Engineer: This site on a bacterial DUF4280 domain-containing protein is mostly loops, with nonpolar side chains lying among basic ones. How does a minibinder suit both kinds of chemistry?

The target sequence is: MGKNNEFVIDGATIKCSMGDKSASLKVTSNFSVYIKNKRVATALDCTNVNMMPPLVTFGTCKPYKAVPPPGCLCTFIPTGPWRGTYAKKTIGGKKVLIGSSYLICPRAAGKISITKTGQ

The starting binder is: QPPFDLDNPEDAGDIAMIYFYFREEGMSDAEMANIFVFAMGEKDPRIARRLRELGRELGPDAARVFERAARALQ

Computed backbone of the complex, before any changes:
């Protein structure tokens, strides 16, 4: 279980409100700051390369489930940096993620949230 | 917990941004409304009212879409 004020690290568990499978966050924006031997996630860890798996990330996408494959499968559309980040901490000018941070995928109006921070 | 709380200005802003993304993609009113019904998660007259309010703020085309979604959610 992730805590809303807890910092997020590499391997955190993420979920889309429209998906049926959880995924993992891969940190690529920070190579210098660690918690528990894992890189700390920043707001720029926000594209397909930061999603594990990087394709079909959250499984089947609910509003599209009647569409034949691959149309029914998750296609994450990045819309910019993570939102709801920690206000008082940056790493190299990049805002740091906390358990309440989120992303938006517009394809199905999905909200991507952190269910386990990795800590 | 519903994914979006329309009393939160950031969440309302996200819904507005998604609506305009759908418009640029050429999505039909029916397709948009259906997705917003899924996105809100549960039937709730408060959500329906807030969708109508947001639609009025964004213009008549958005109001038509959000009215359709609101009817399904009330």
């Amino acid at each position: 279980m992730g805590k809303n004020n807890e910092f997020v690290i590499d391997g955190a568990t993420i979920k889309c409100s429209m998906g049926d499978k959880s995924a993992s966050l891969k940190v690529t924006s920070n190579f210098s700051v660690y918690i528990k031997n894992k890189r700390v996630a920043t707001a720029l860890d926000c594209t397909n390369v930061n999603m594990m798996p990087p394709l079909v990330t959250f499984g089947t996408c609910k509003p599209y489930k009647a569409v034949p494959p691959p149309g029914c499968l998750c296609t994450f559309i990045p819309t910019g940096p993570w939102r709801g980040t920690y206000a008082k901490k940056t790493i190299g000018g990049k805002k740091v993620l906390i358990g309440s941070s989120y992303l938006i995928c517009p394809r199905a109006a999905g909200k991507i949230s952190i269910t386990k921070t990795g800590q | 917990q519903p994914p979006f709380d329309l009393d939160n200005p950031e969440d309302a802003g996200d819904i507005a941004m998604i609506y305009f993304y759908f418009r640029e993609e050429g999505m039909s009113d029916a397709e948009m409304a259906n997705i917003f019904v899924f996105a809100m998660g549960e039937k709730d007259p408060r959500i329906a009212r807030r969708l109508r309010e947001l639609g009025r703020e964004l213009g008549p085309d958005a109001a038509r879409v959000f009215e359709r979604a609101a009817r399904a959610l009330q």

Analyst: All the structures and binding outcomes here are computed, with none measured. The binder meets the site with its N-terminal loop and two helices.

Engineer: What does F4Y do? In that loop, F4 rests against target I104 and A109.

Analyst: Predicted affinity is much higher, and this mutant becomes the baseline. Y4 keeps those contacts, reaches target K111 and hydrogen-bonds to the backbone of A109. The hydroxyl probably anchors a ring that already fits.

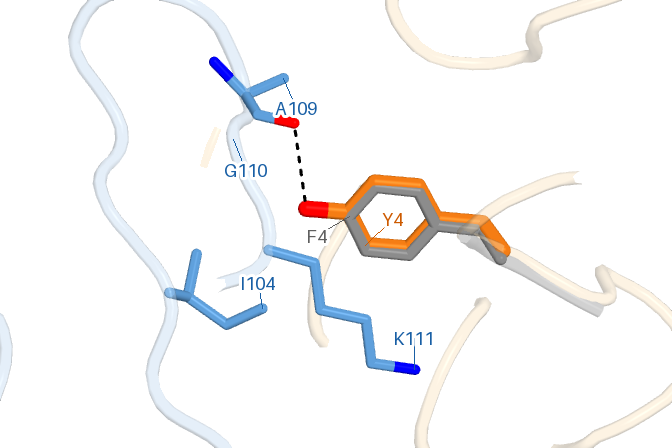
F4Y beside target I104, A109 and K111, with the old side chain gray, the new one orange and target residues blue. Dashes in these pictures mark polar contacts in a single prediction; the discussion ignores those that don't recur across predictions.

Engineer: In helix 1, E10 hydrogen-bonds to target Y102. How about E10W?

Analyst: It is predicted to bind far worse, so E10 stays. No reliable pose emerges, but the bulky indole may be unable to reproduce that polar contact.

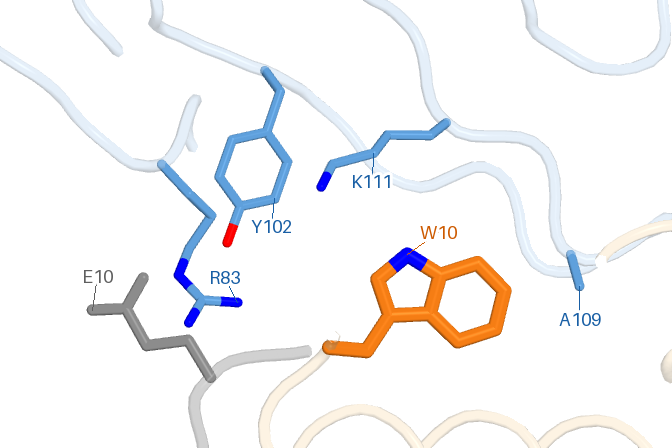
E10W laid onto the earlier pose, near target R83, Y102 and K111.

Engineer: And D14K? On the same helix, D14 forms a salt bridge with target R83, hydrogen-bonds to Y102 and touches I104.

Analyst: This is expected to reduce affinity greatly and is dropped. The binder's placement is uncertain, though a positive charge facing target R83 would likely turn attraction into repulsion.

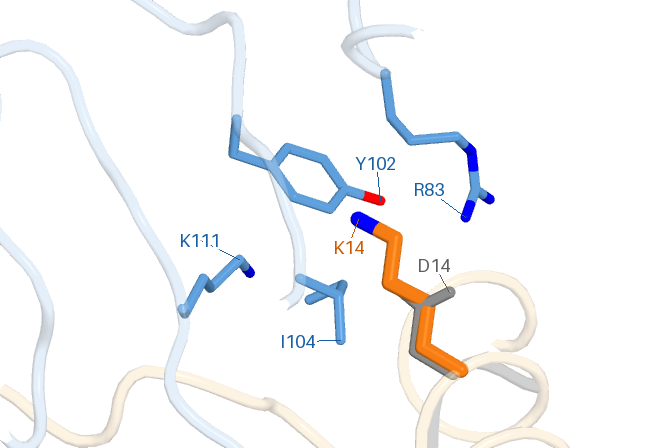
D14K superimposed on the earlier pose, with target R83, Y102 and I104.

Engineer: In helix 2, F38 lies against target M18, K62 and P63. What comes of F38L?

Analyst: It is predicted to strengthen binding and joins the baseline. Leucine keeps the same partners, perhaps fitting them more easily than a rigid ring. Elsewhere, binder D14, M17 and F22 lose contact with target Y102, I104 and P106, respectively, so the contacts alone don't explain the gain.

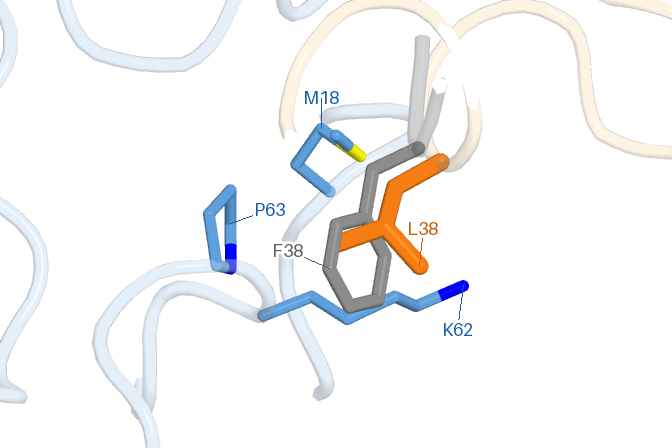
F38L with target M18, K62 and P63.

Engineer: What about I18V, in helix 1? I18 sits against target I104, P106 and A109.

Analyst: Predicted affinity is much lower, and isoleucine remains. Valine no longer reaches target I104. Binder D14 regains its hydrogen bond and M17 meets target T79 and I104, but these apparently cannot make up for the shorter side chain.

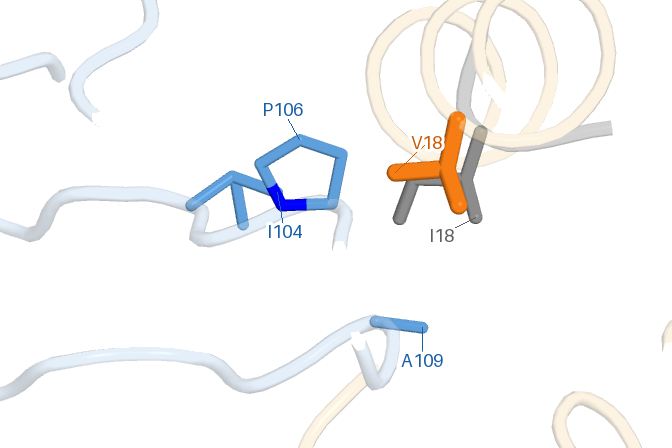
I18V with target I104, P106 and A109.

Engineer: In this baseline, D14 pairs with target R83 and touches I104. How does D14P fare?

Analyst: It is predicted to weaken binding sharply and is set aside. Proline still touches target I104, and binder M17 gains target T79 and I104, but the salt bridge disappears, as does binder E10's bond to target Y102. Besides removing the charge, proline may distort the helix.

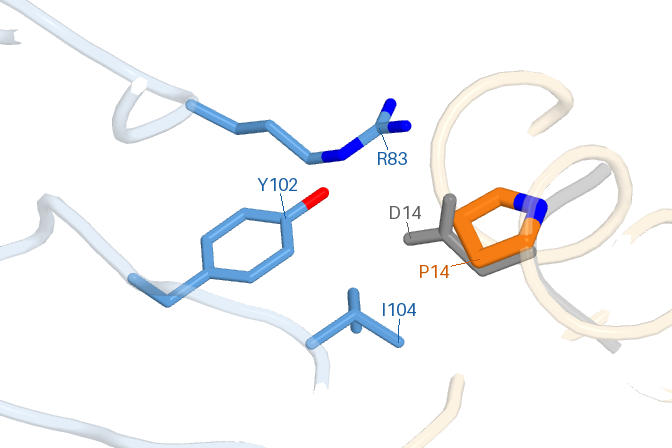
D14P with target R83, Y102 and I104.

Engineer: E24, in helix 1, has no lasting contact with the target. Does E24R matter?

Analyst: It is expected to enhance affinity and is carried forward. R24 has no steady partner either, although binder D14 recovers its bond to target Y102 and binder M17 meets target T79 and I104. The effect may be indirect, and its cause is unclear.

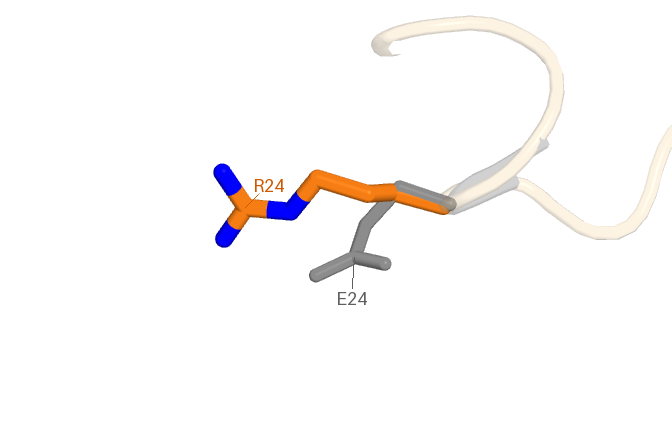
E24R, with no target residue near enough to show.

Engineer: Consider Y4F+D11S+I18V+L38K. Y4 bonds to target A109, D11 in helix 1 pairs with target K111, and I18 and L38 touch the patches around target P106 and P63.

Analyst: This mutant is predicted to bind far worse, and the baseline stands. It has no dependable pose. Losing a hydroxyl, an acid and nonpolar packing could all contribute. I18V is unfavorable alone, but the shares here cannot be separated.

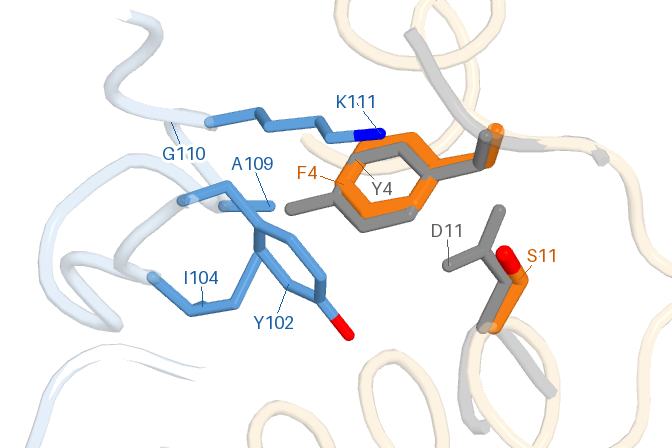
The Y4F+D11S replacements, with target Y102, I104, A109 and K111.

Engineer: What happens with D14Q, now that D14 again contacts target R83, Y102 and I104?

Analyst: Predicted affinity is far lower, so aspartate stays. Glutamine keeps only target I104, while binder D11 loses its salt bridge and binder M17 parts from I104. Taken with lysine and proline, this suggests the position needs a negative charge.

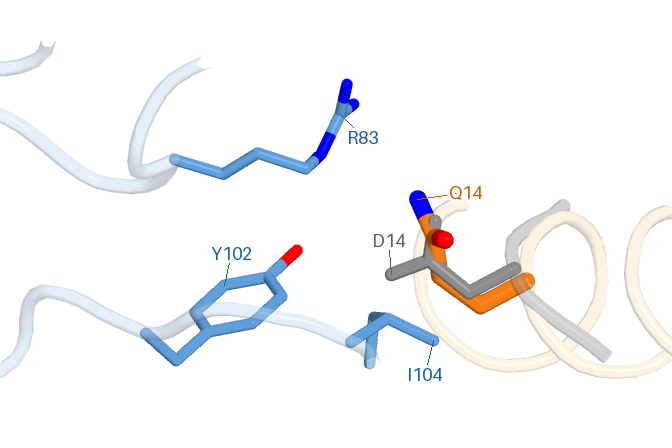
D14Q with target R83, Y102 and I104.

Engineer: L38 touches target M18, K62 and P63. What about L38T?

Analyst: It is predicted to weaken binding and isn't kept. Threonine loses target P63, though binder F22 gains target R107. A shorter, more polar side chain probably covers this patch less well.

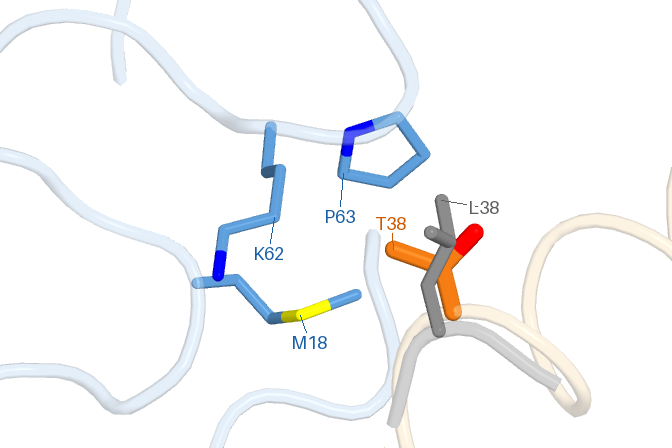
L38T with target M18, K62 and P63.

Engineer: And L38H, replacing the same leucine on that patch?

Analyst: That is also expected to reduce affinity, leaving leucine in place. Histidine retains target K62 and P63 but loses M18, and binder M17 leaves target T79. A polar ring seems a poorer match than an aliphatic chain.

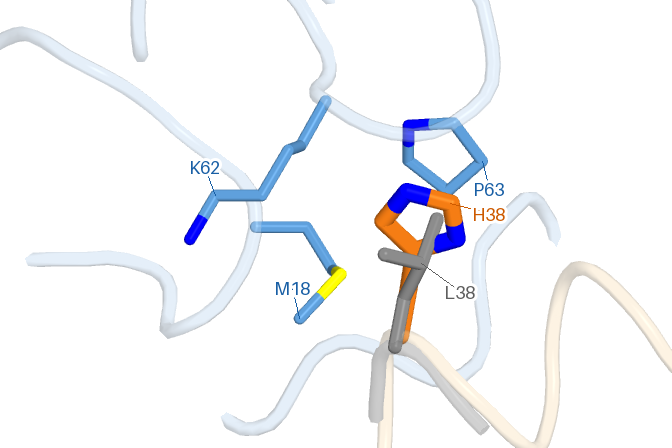
L38H with target M18, K62 and P63.

Engineer: Y4 lies against target I104, A109 and K111 and makes its hydrogen bond. How does Y4R compare?

Analyst: It is predicted to bind much worse and is discarded. The model gives no trustworthy pose. Arginine presumably cannot mimic the ring's packing, and it would bring positive charge near target K111.

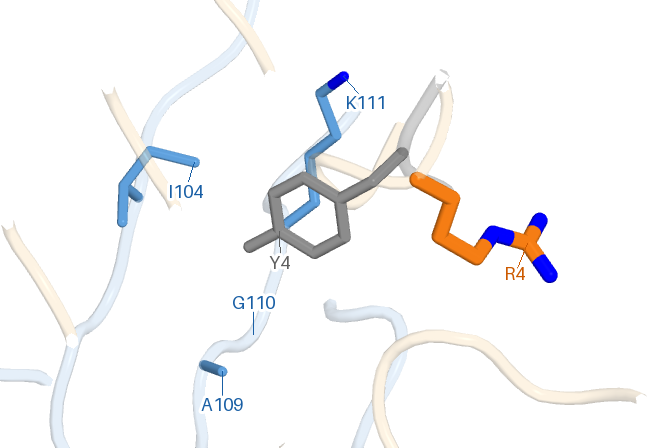
Y4R laid onto the earlier pose, with target I104, A109 and K111.

Engineer: What does I18R do where isoleucine meets target I104, P106 and A109?

Analyst: It is expected to reduce affinity steeply, so I18 stays. The binding geometry is unresolved, but burying a long, charged side chain among nonpolar groups is likely costly.

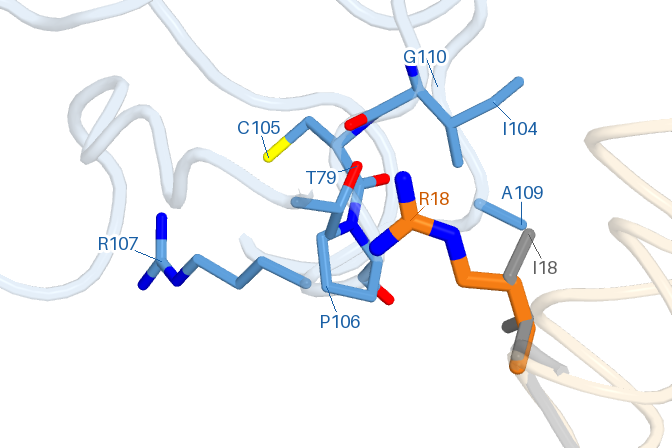
I18R superimposed on the earlier pose, with target I104, P106, R107 and A109.

Engineer: Take E10Q+A12R+M27K+L38M. E10 bonds to target Y102, A12 in helix 1 has no steady partner, loop residue M27 grazes target Y64, and L38 touches target M18, K62 and P63.

Analyst: Predicted affinity is higher, and all four replacements enter the baseline. Q10 keeps the bond to target Y102 and also leans against it, K27 hydrogen-bonds to target Y64, and R12 has no regular contact. M38 holds target K62 and P63 but not M18. Binder F22 gains target R107, while binder Y4 loses its packing against target A109. The new contacts with the target's tyrosines may help, but no single replacement can take the credit.

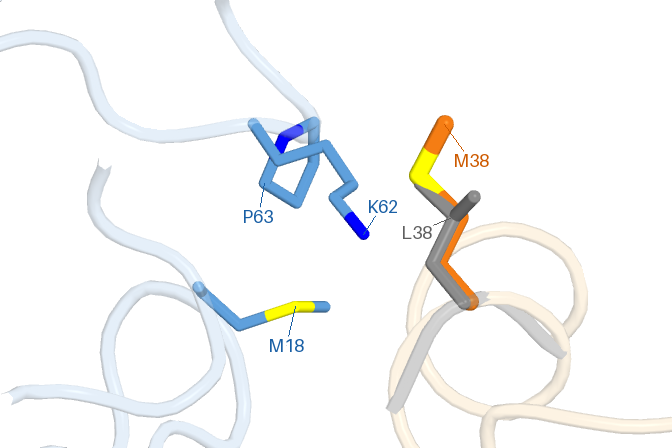
The L38M replacement, with target M18, K62 and P63.

Engineer: Y4 now touches target I104 and bonds to the A109 backbone. What about Y4S?

Analyst: It is predicted to weaken binding greatly, and tyrosine is retained. The binder adopts a different pose, with S4 against target Y34. A hydroxyl apparently isn't enough without the ring to position it.

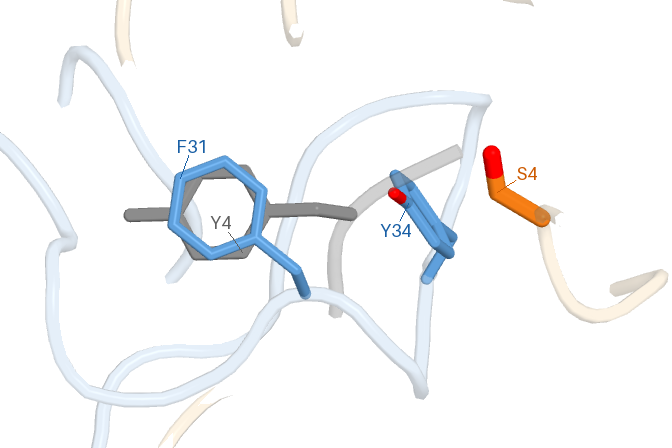
Y4S with the old binder laid onto the new pose, near target F31 and Y34.

Engineer: In helix 2, I35 rests on target P63 and A108. How does I35F do?

Analyst: This mutant is predicted to bind far worse and isn't adopted. No convincing pose is found, though the larger ring may crowd the target's loops.

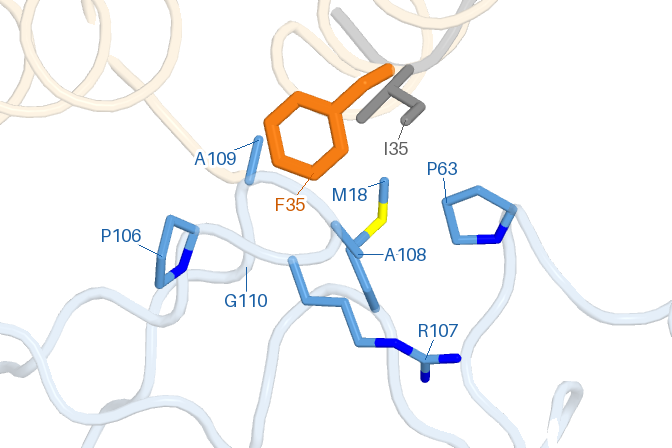
I35F laid onto the earlier pose, with target M18, P63 and A108.

Engineer: Which design comes out best overall?

Analyst: The one carrying F4Y+E10Q+A12R+E24R+M27K+F38M, whose predicted affinity is far higher than the starting binder's.

Its sequence is: QPPYDLDNPQDRGDIAMIYFYFRREGKSDAEMANIFVMAMGEKDPRIARRLRELGRELGPDAARVFERAARALQ

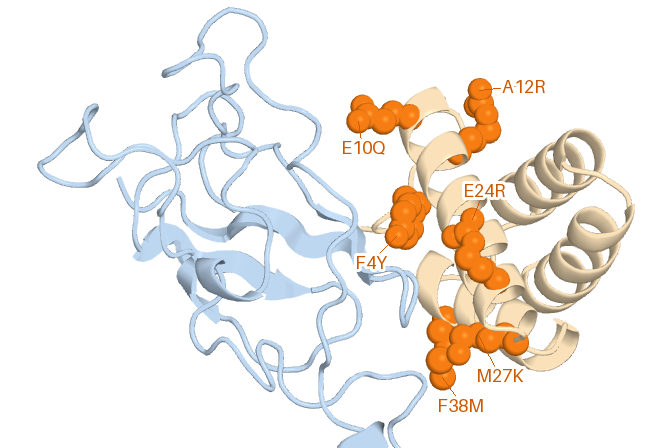
The final complex, with the target pale blue, the binder pale orange and side chains that differ from the start as orange spheres.

Engineer: So what does this target want from a binder?

Analyst: The predictions favor tyrosine at binder position 4, packing against target I104 and bonding to the A109 backbone, and aspartate at 14, facing target R83. They favor isoleucine at 18 and 35, and an aliphatic chain at 38: leucine, or methionine, which appears only in combination.

The best model also pairs binder D11, Q10 and K27 with target K111, Y102 and Y64, respectively, though their separate contributions are unknown. Arginine is favored over glutamate at 24 despite having no steady contact.

The predictions argue against losing the ring at 4 or the acid at 14, placing large aromatics at 10 or 35, shortening or charging 18, and putting polar side chains at 38.